Nanobody substitutions against a bacterial OsmC family peroxiredoxin

This site on an OsmC family peroxiredoxin poses a mixed chemical problem: its strands present backbone groups and acidic side chains, while an adjoining helix mixes hydrophobic and charged residues. A nanobody must cover this surface without leaving buried polar groups unpaired.

Target sequence: MEDPVSQDKIETIRSSSSGVLGRARNTARGVTVAFDSSSRPQADALTNSEAFLAAVSSCGVTLIEMHAKDTGVPLAGMDVTIEGTRTAAEPNRFARVSMTFELAGVSQTQAESLIETYRQR

Starting nanobody: QVQLVETGGGLVQAGGSLRLSCVASGGDVSKINMGWFRQAPGKERDFVAGIFALSGNIYYQDSVKGRFTISRDNAKNTVYLQMNSLKPEDTAVYYCKAGSAYSFDKPEGFEVWGRGTLVTVSS

Co-folded model of the target and the binder:
């Protein structure tokens, strides 16, 4: 049986001045994390572009692990490497985003099926 | 074309140790996901340990954590499984596996298996 009838869901995050040039605070649901400008990375925070990439790859890990658990696939662990490419001609945007998956404990067929589930979303 | 040859199996007493070797040819073990599986008589092949090429992360089946260690020697193009504190339930044919990472654009991968090496643990 499918999902219940969907309702619009609004997710909100507030980004604010941190008092440090090139660093913003980002808050949702009482959780705060700092991101740096992608042109001015500092030692103790992801940049804005790294945070964007991390959100995409993190969804890969969480979706695949939950799906494997729900379907009884014996996934022992996984890593996702995500790379965003900027061309010299357009340095302020990603021309390409690639993701590479490594899954442990599963057959090739199981790995391909799990990755395809994520890809469809 | 990657080919894998396991060695180091044999008969050992419970509590003993054994080191398995998997020599690869036609590929570079530092750039391929490598792992060990085992199959006891009448059972399905089970994951034992793996090492990822890209991340370098290592994963173990819970029942072998603390007793088995996977490692690789890139100069010899070889992956090892050091098995300590062996128990009779570790008796199985142990297989080396090589496999690809899976890219988002082309999720098709490959896997290659060795012929296996028998480990028998007597009580």
């Amino acid at each position: 049986m499918e999902d219940p009838v969907s309702q619009d869901k609004i997710e909100t995050i507030r980004s604010s001045s941190s008092g440090v040039l090139g660093r913003a605070r980002n808050t949702a649901r009482g959780v705060t994390v700092a991101f740096d400008s992608s042109s001015r990375p500092q030692a103790d925070a992801l940049t804005n572009s790294e945070a964007f990439l991390a959100a995409v790859s993190s969804c890969g890990v969480t979706l695949i692990e939950m799906h494997a658990k729900d379907t009884g696939v014996p996934l022992a662990g996984m890593d996702v490497t995500i790379e965003g490419t900027r061309t010299a001609a357009e340095p302020n945007r990603f021309a390409r985003v690639s993701m590479t998956f490594e899954l442990a404990g599963v057959s090739q067929t199981q790995a391909e099926s799990l990755i395809e589930t994520y890809r469809q979303r | 074309q990657v080919q894998l040859v396991e060695t180091g199996g044999g008969l050992v007493q419970a509590g003993g140790s054994l080191r398995l070797s998997c020599v690869a040819s036609g590929g570079d073990v530092s750039k391929i996901n490598m792992g060990w599986f085992r199959q006891a008589p009448g059972k399905e092949r089970d994951f034992v340990a793996g090492i990822f090429a890209l991340s370098g992360n290592i994963y173990y089946q819970d029942s072998v954590k603390g007793r088995f260690t996977i490692s690789r020697d890139n100069a010899k193009n070889t992956v090892y499984l050091q098995m300590n504190s062996l128990k009779p339930e570790d008796t199985a044919v142990y297989y080396c596996k090589a496999g690809s990472a899976y890219s988002f654009d082309k999720p098709e991968g490959f896997e290659v298996w060795g012929r296996g090496t028998l480990v028998t643990v007597s009580s």

Numbering runs sequentially along each chain, without an antibody scheme. Every outcome comes from scoring predicted structures, and nothing is measured. Each trial alters the baseline, the best design so far.

1. What follows from changing binder tyrosine 102 to valine? The rank is about the same. This CDR3 residue loses contact with target Ala111 but keeps Glu112, Ile115 and its backbone hydrogen bond to Phe101, so the ring seems dispensable. Binder Glu108 also approaches the like-charged target Glu112.

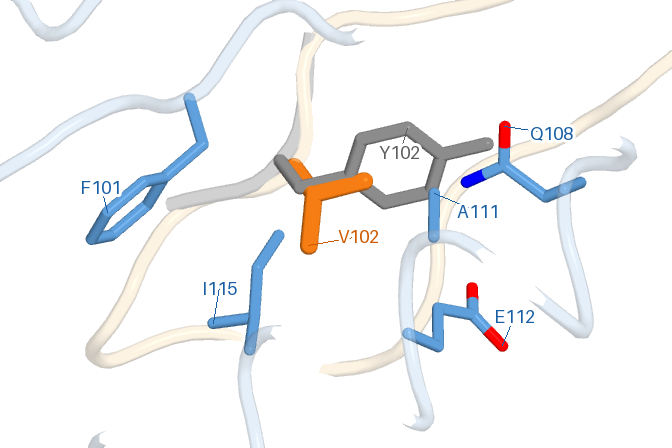
Tyrosine 102 to valine near target Phe101, Glu112 and Ile115, with the old side chain gray, the new orange and target residues blue. These views use one predicted model apiece and draw its polar contacts as dashes; the text goes by what most predictions agree on, which may be fewer bonds.

2. How does the binder fare with leucine 54 to threonine and glutamate 111 to leucine? It is predicted to bind more weakly and has no reliable pose. In the baseline, CDR2's Leu54 rests against target Thr100 and Glu102, while CDR3's Glu111 hydrogen-bonds to target Gln108. Either substitution could be responsible.

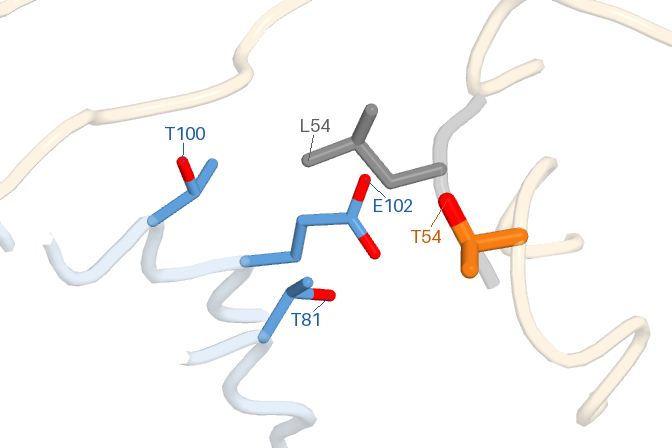
Leucine 54 to threonine, with target Thr81, Thr100 and Glu102.

3. What about binder tyrosine 102 to phenylalanine? The score is essentially unchanged. Like valine, phenylalanine loses target Ala111 while retaining Glu112, Ile115 and the backbone bond to Phe101. The hydroxyl evidently adds little, and tyrosine stays.

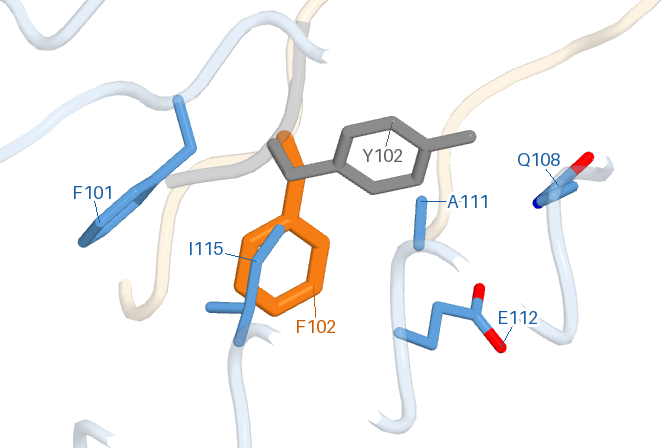
Tyrosine 102 to phenylalanine, with target Phe101, Ala111 and Ile115.

4. Where do binder asparagine 57 to tyrosine and proline 107 to lysine place the design? It ranks lower, with an uncertain placement. CDR2's Asn57 hydrogen-bonds to target Asp79, and CDR3's Pro107 grazes target Glu112. A ring might crowd the aspartate, or losing proline might loosen the loop.

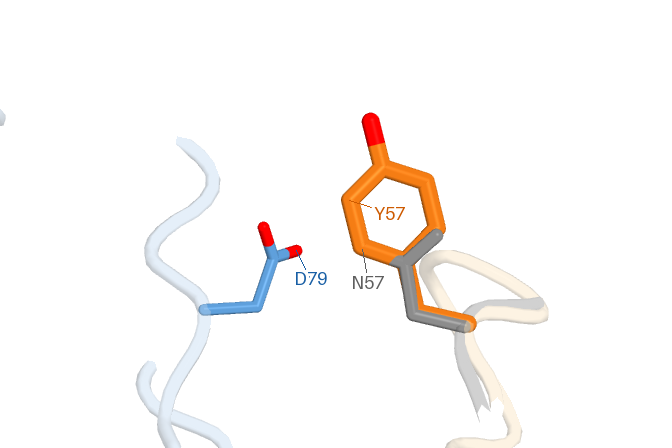
Asparagine 57 to tyrosine beside target Asp79.

5. What is the effect of binder leucine 54 to asparagine with lysine 97 to leucine? Predicted binding holds roughly level. Asn54 still touches target Glu102 but loses the backbone bond to it and the Thr100 contact. Leu97 cannot replace lysine's hydrogen bond to the backbone of target Val106. These contacts appear expendable, though the baseline stands.

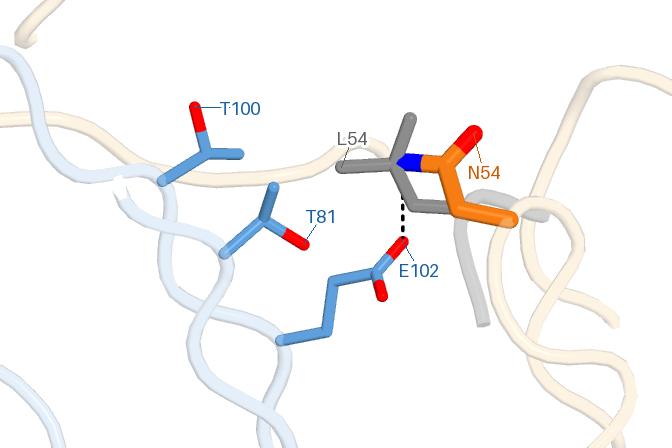
Leucine 54 to asparagine, with target Thr100 and Glu102.

6. How does binder phenylalanine 104 to serine compare? It is predicted to bind more tightly and becomes the baseline. The CDR3 ring lies against target Met99, Phe101, Tyr118 and Arg119, whereas serine hydrogen-bonds to Arg119. A small polar group may suit the arginine better, despite covering less surface.

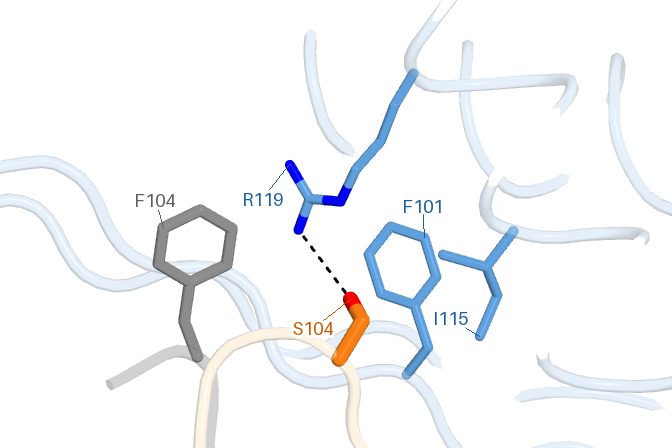
Phenylalanine 104 to serine near target Phe101, Ile115 and Arg119, with the old binder laid onto the new pose.

7. What comes of binder asparagine 33 to tyrosine plus asparagine 57 to arginine? The pair is computed to be unfavorable, and no dependable pose emerges. CDR1's Asn33 hydrogen-bonds to target Glu102, as Asn57 does to Asp79. Arginine could complement that acid, but either larger side chain may lack room.

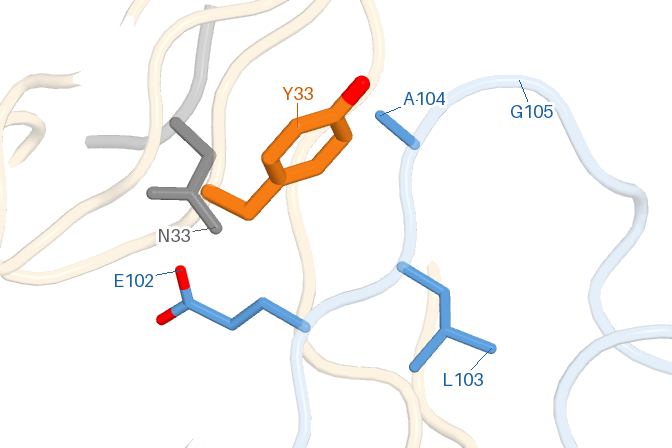
Asparagine 33 to tyrosine, with target Glu102, Leu103 and Ala104.

8. What if CDR2 takes serine 55 to glycine and tyrosine 59 to aspartate? The design ranks far lower and cannot be placed confidently. Both original binder residues hydrogen-bond to target Asp79, and Tyr59 also covers Gly77 and Ala104 and bonds to the Met78 backbone. Removing two donors while adding negative charge near an acid plausibly explains the drop, though their shares are unknown.

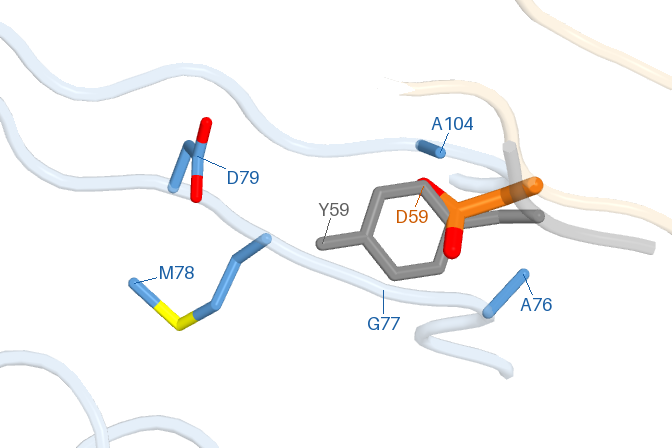
Tyrosine 59 to aspartate, with target Gly77, Met78 and Asp79.

9. How do binder serine 55 to histidine and lysine 106 to threonine score? They roughly tie with the baseline and are not kept. His55 trades the hydrogen bond to target Asp79 for one to Thr81, perhaps an even exchange. Neither residue at CDR3 position 106 makes lasting target contact.

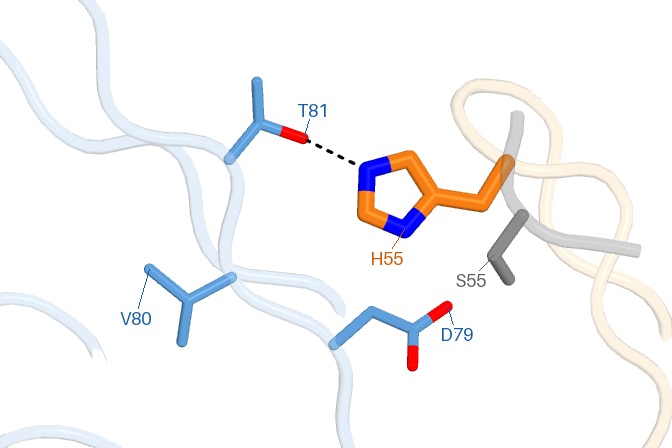
Serine 55 to histidine, with target Asp79 and Thr81.

10. What happens with binder serine 55 to lysine and glutamate 108 to serine? The result is inferior by the score, with an unresolved pose. Ser55 bonds to target Asp79, while CDR3's Glu108 only brushes target Gln108. Lysine may fit poorly despite its complementary charge, but its effect is not isolated.

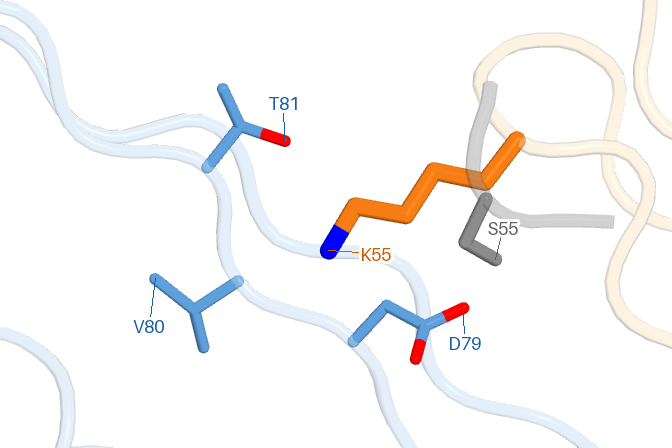
Serine 55 to lysine, with target Asp79, Val80 and Thr81.

11. What do binder phenylalanine 52 to alanine and serine 100 to threonine do? Predicted binding weakens, and the pose becomes unreliable. CDR2's Phe52 spans target Met78, Asp79, Glu102, Leu103 and Ala104, whereas CDR3's Ser100 has no consistent contact. Losing the ring is the likelier cause, although threonine could disturb its loop.

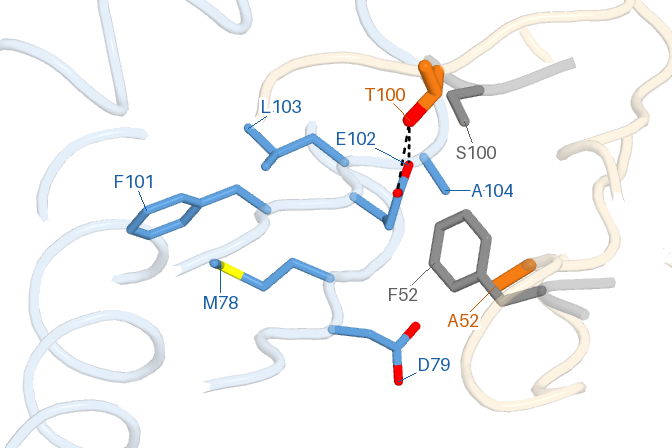
Phenylalanine 52 to alanine and serine 100 to threonine, with target Met78, Asp79 and Glu102.

12. Where does binder serine 103 to leucine rank? It comes out about even and is set aside. Serine skims target Thr100 and Phe101; leucine forms a backbone bond with Phe101 and meets Ile115. Neighboring binder Tyr102 loses target Glu112 and Ile115, which may offset the gain.

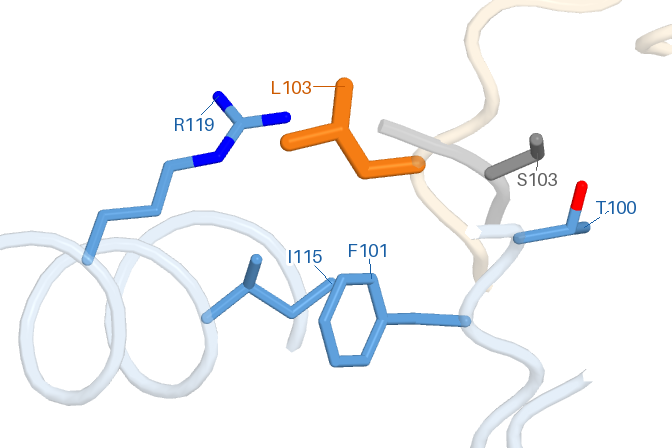
Serine 103 to leucine, with target Thr100, Phe101 and Ile115.

13. What if serine 103 to leucine accompanies aspartate 28 to threonine in the binder's CDR1? The design is superior by the score, and both are carried forward. Leu103 now only grazes target Phe101 and Ile115, and position 28 makes no stable contact before or after. Comparison with trial 12 points to Thr28, at least alongside leucine, but the contacts do not explain why.

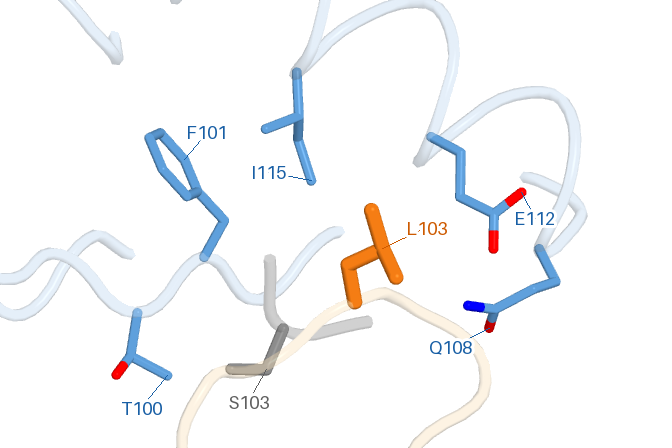
Serine 103 to leucine, with target Phe101, Glu112 and Ile115.

14. How do binder asparagine 57 to serine and leucine 103 to lysine perform? They rank higher and form the new baseline. Ser57 keeps the bond to target Asp79, while Lys103 lightly touches target Met99 and Thr100. The pose shifts: binder Phe37 reaches target Gly105, and binder Ala53 gains a backbone bond to target Glu102 as binder Asn33 loses its own hydrogen bond there. This trial cannot apportion the credit.

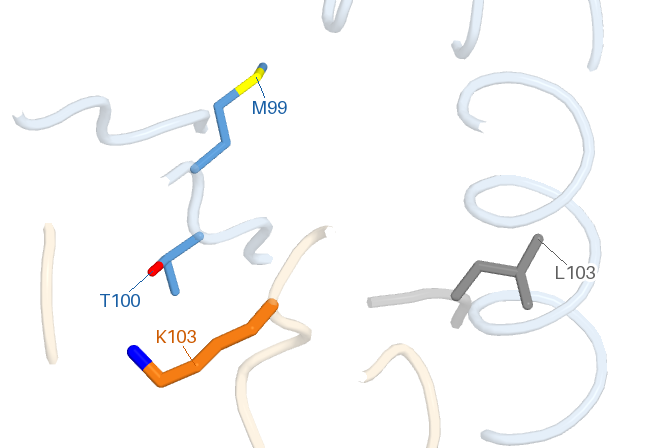
Leucine 103 to lysine near target Met99 and Thr100, with the old binder laid onto the new pose.

15. What results from returning binder lysine 103 to leucine? The design is predicted to bind far more weakly and lacks a trustworthy pose, so lysine stays. Its faint contacts with target Met99 and Thr100 hardly explain this. Since leucine is tolerated alongside binder Asn57, the preference seems to depend on Ser57 or the shifted pose.

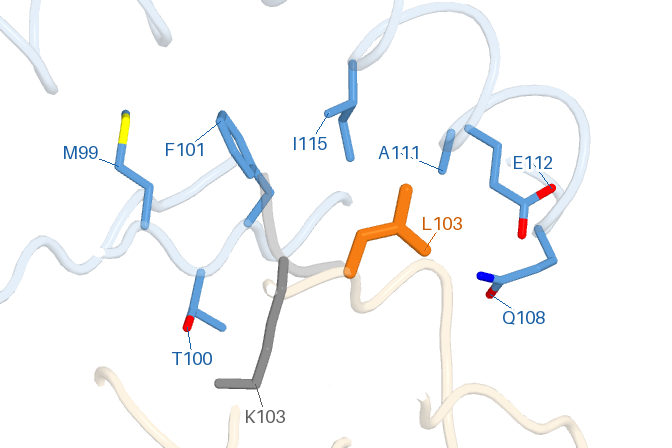
Lysine 103 to leucine, with target Met99, Thr100 and Phe101.

16. What is the outcome of binder serine 57 to glycine? It is computed to be favorable and is kept. Glycine gives up the hydrogen bond to target Asp79 and scarcely touches it, while binder Tyr59 gains packing against that acid. Removing the side chain may let CDR2 settle closer.

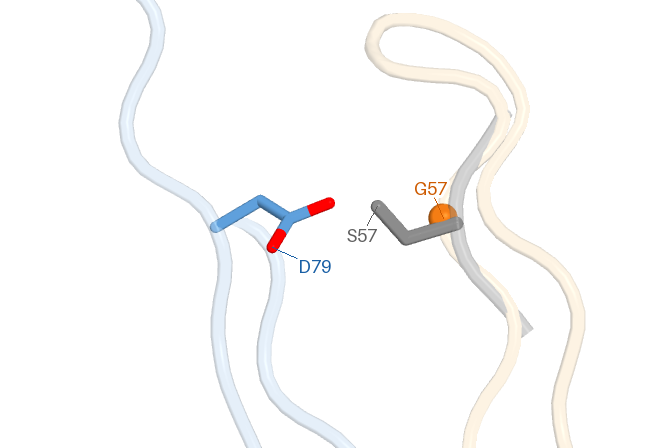
Serine 57 to glycine beside target Asp79.

The best design overall comes from trial 16. It carries Thr28, Gly57, Lys103 and Ser104, ranks far above the start and has a confidently predicted interface.

Final nanobody: QVQLVETGGGLVQAGGSLRLSCVASGGTVSKINMGWFRQAPGKERDFVAGIFALSGGIYYQDSVKGRFTISRDNAKNTVYLQMNSLKPEDTAVYYCKAGSAYKSDKPEGFEVWGRGTLVTVSS

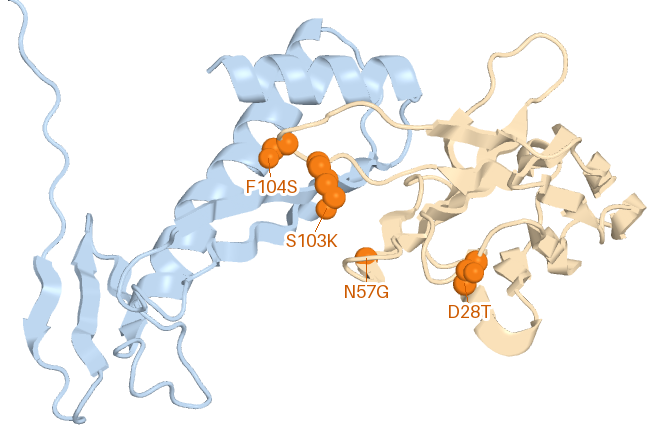
The final complex, with the target pale blue, the binder pale orange and side chains differing from the start as orange spheres.

Along the target's strands, the predictions favor aromatic cover from binder Phe52 and Tyr59, supported by framework Phe37 and Phe47, with neutral hydrogen-bond donors at binder positions 55 and 59 facing target Asp79. Binder position 57 does best as glycine. Backbone bonds also carry the interface, joining binder Ala53, Leu54 and Ser55 to target Glu102, binder Tyr102 to target Phe101, and binder Ser104 to target Met99.

Toward the helix, binder position 102 accepts tyrosine, phenylalanine or valine against target Ile115, and binder Gly109 and Glu111 bond to target Gln108. The predictions prefer small, polar serine at binder position 104 near target Arg119, and lysine over leucine at 103 once 57 is serine. On the evidence of paired substitutions, they discourage shrinking binder Phe52, placing an acid at 59, or putting bulky side chains at 33 and 57, even where a positive charge looks complementary.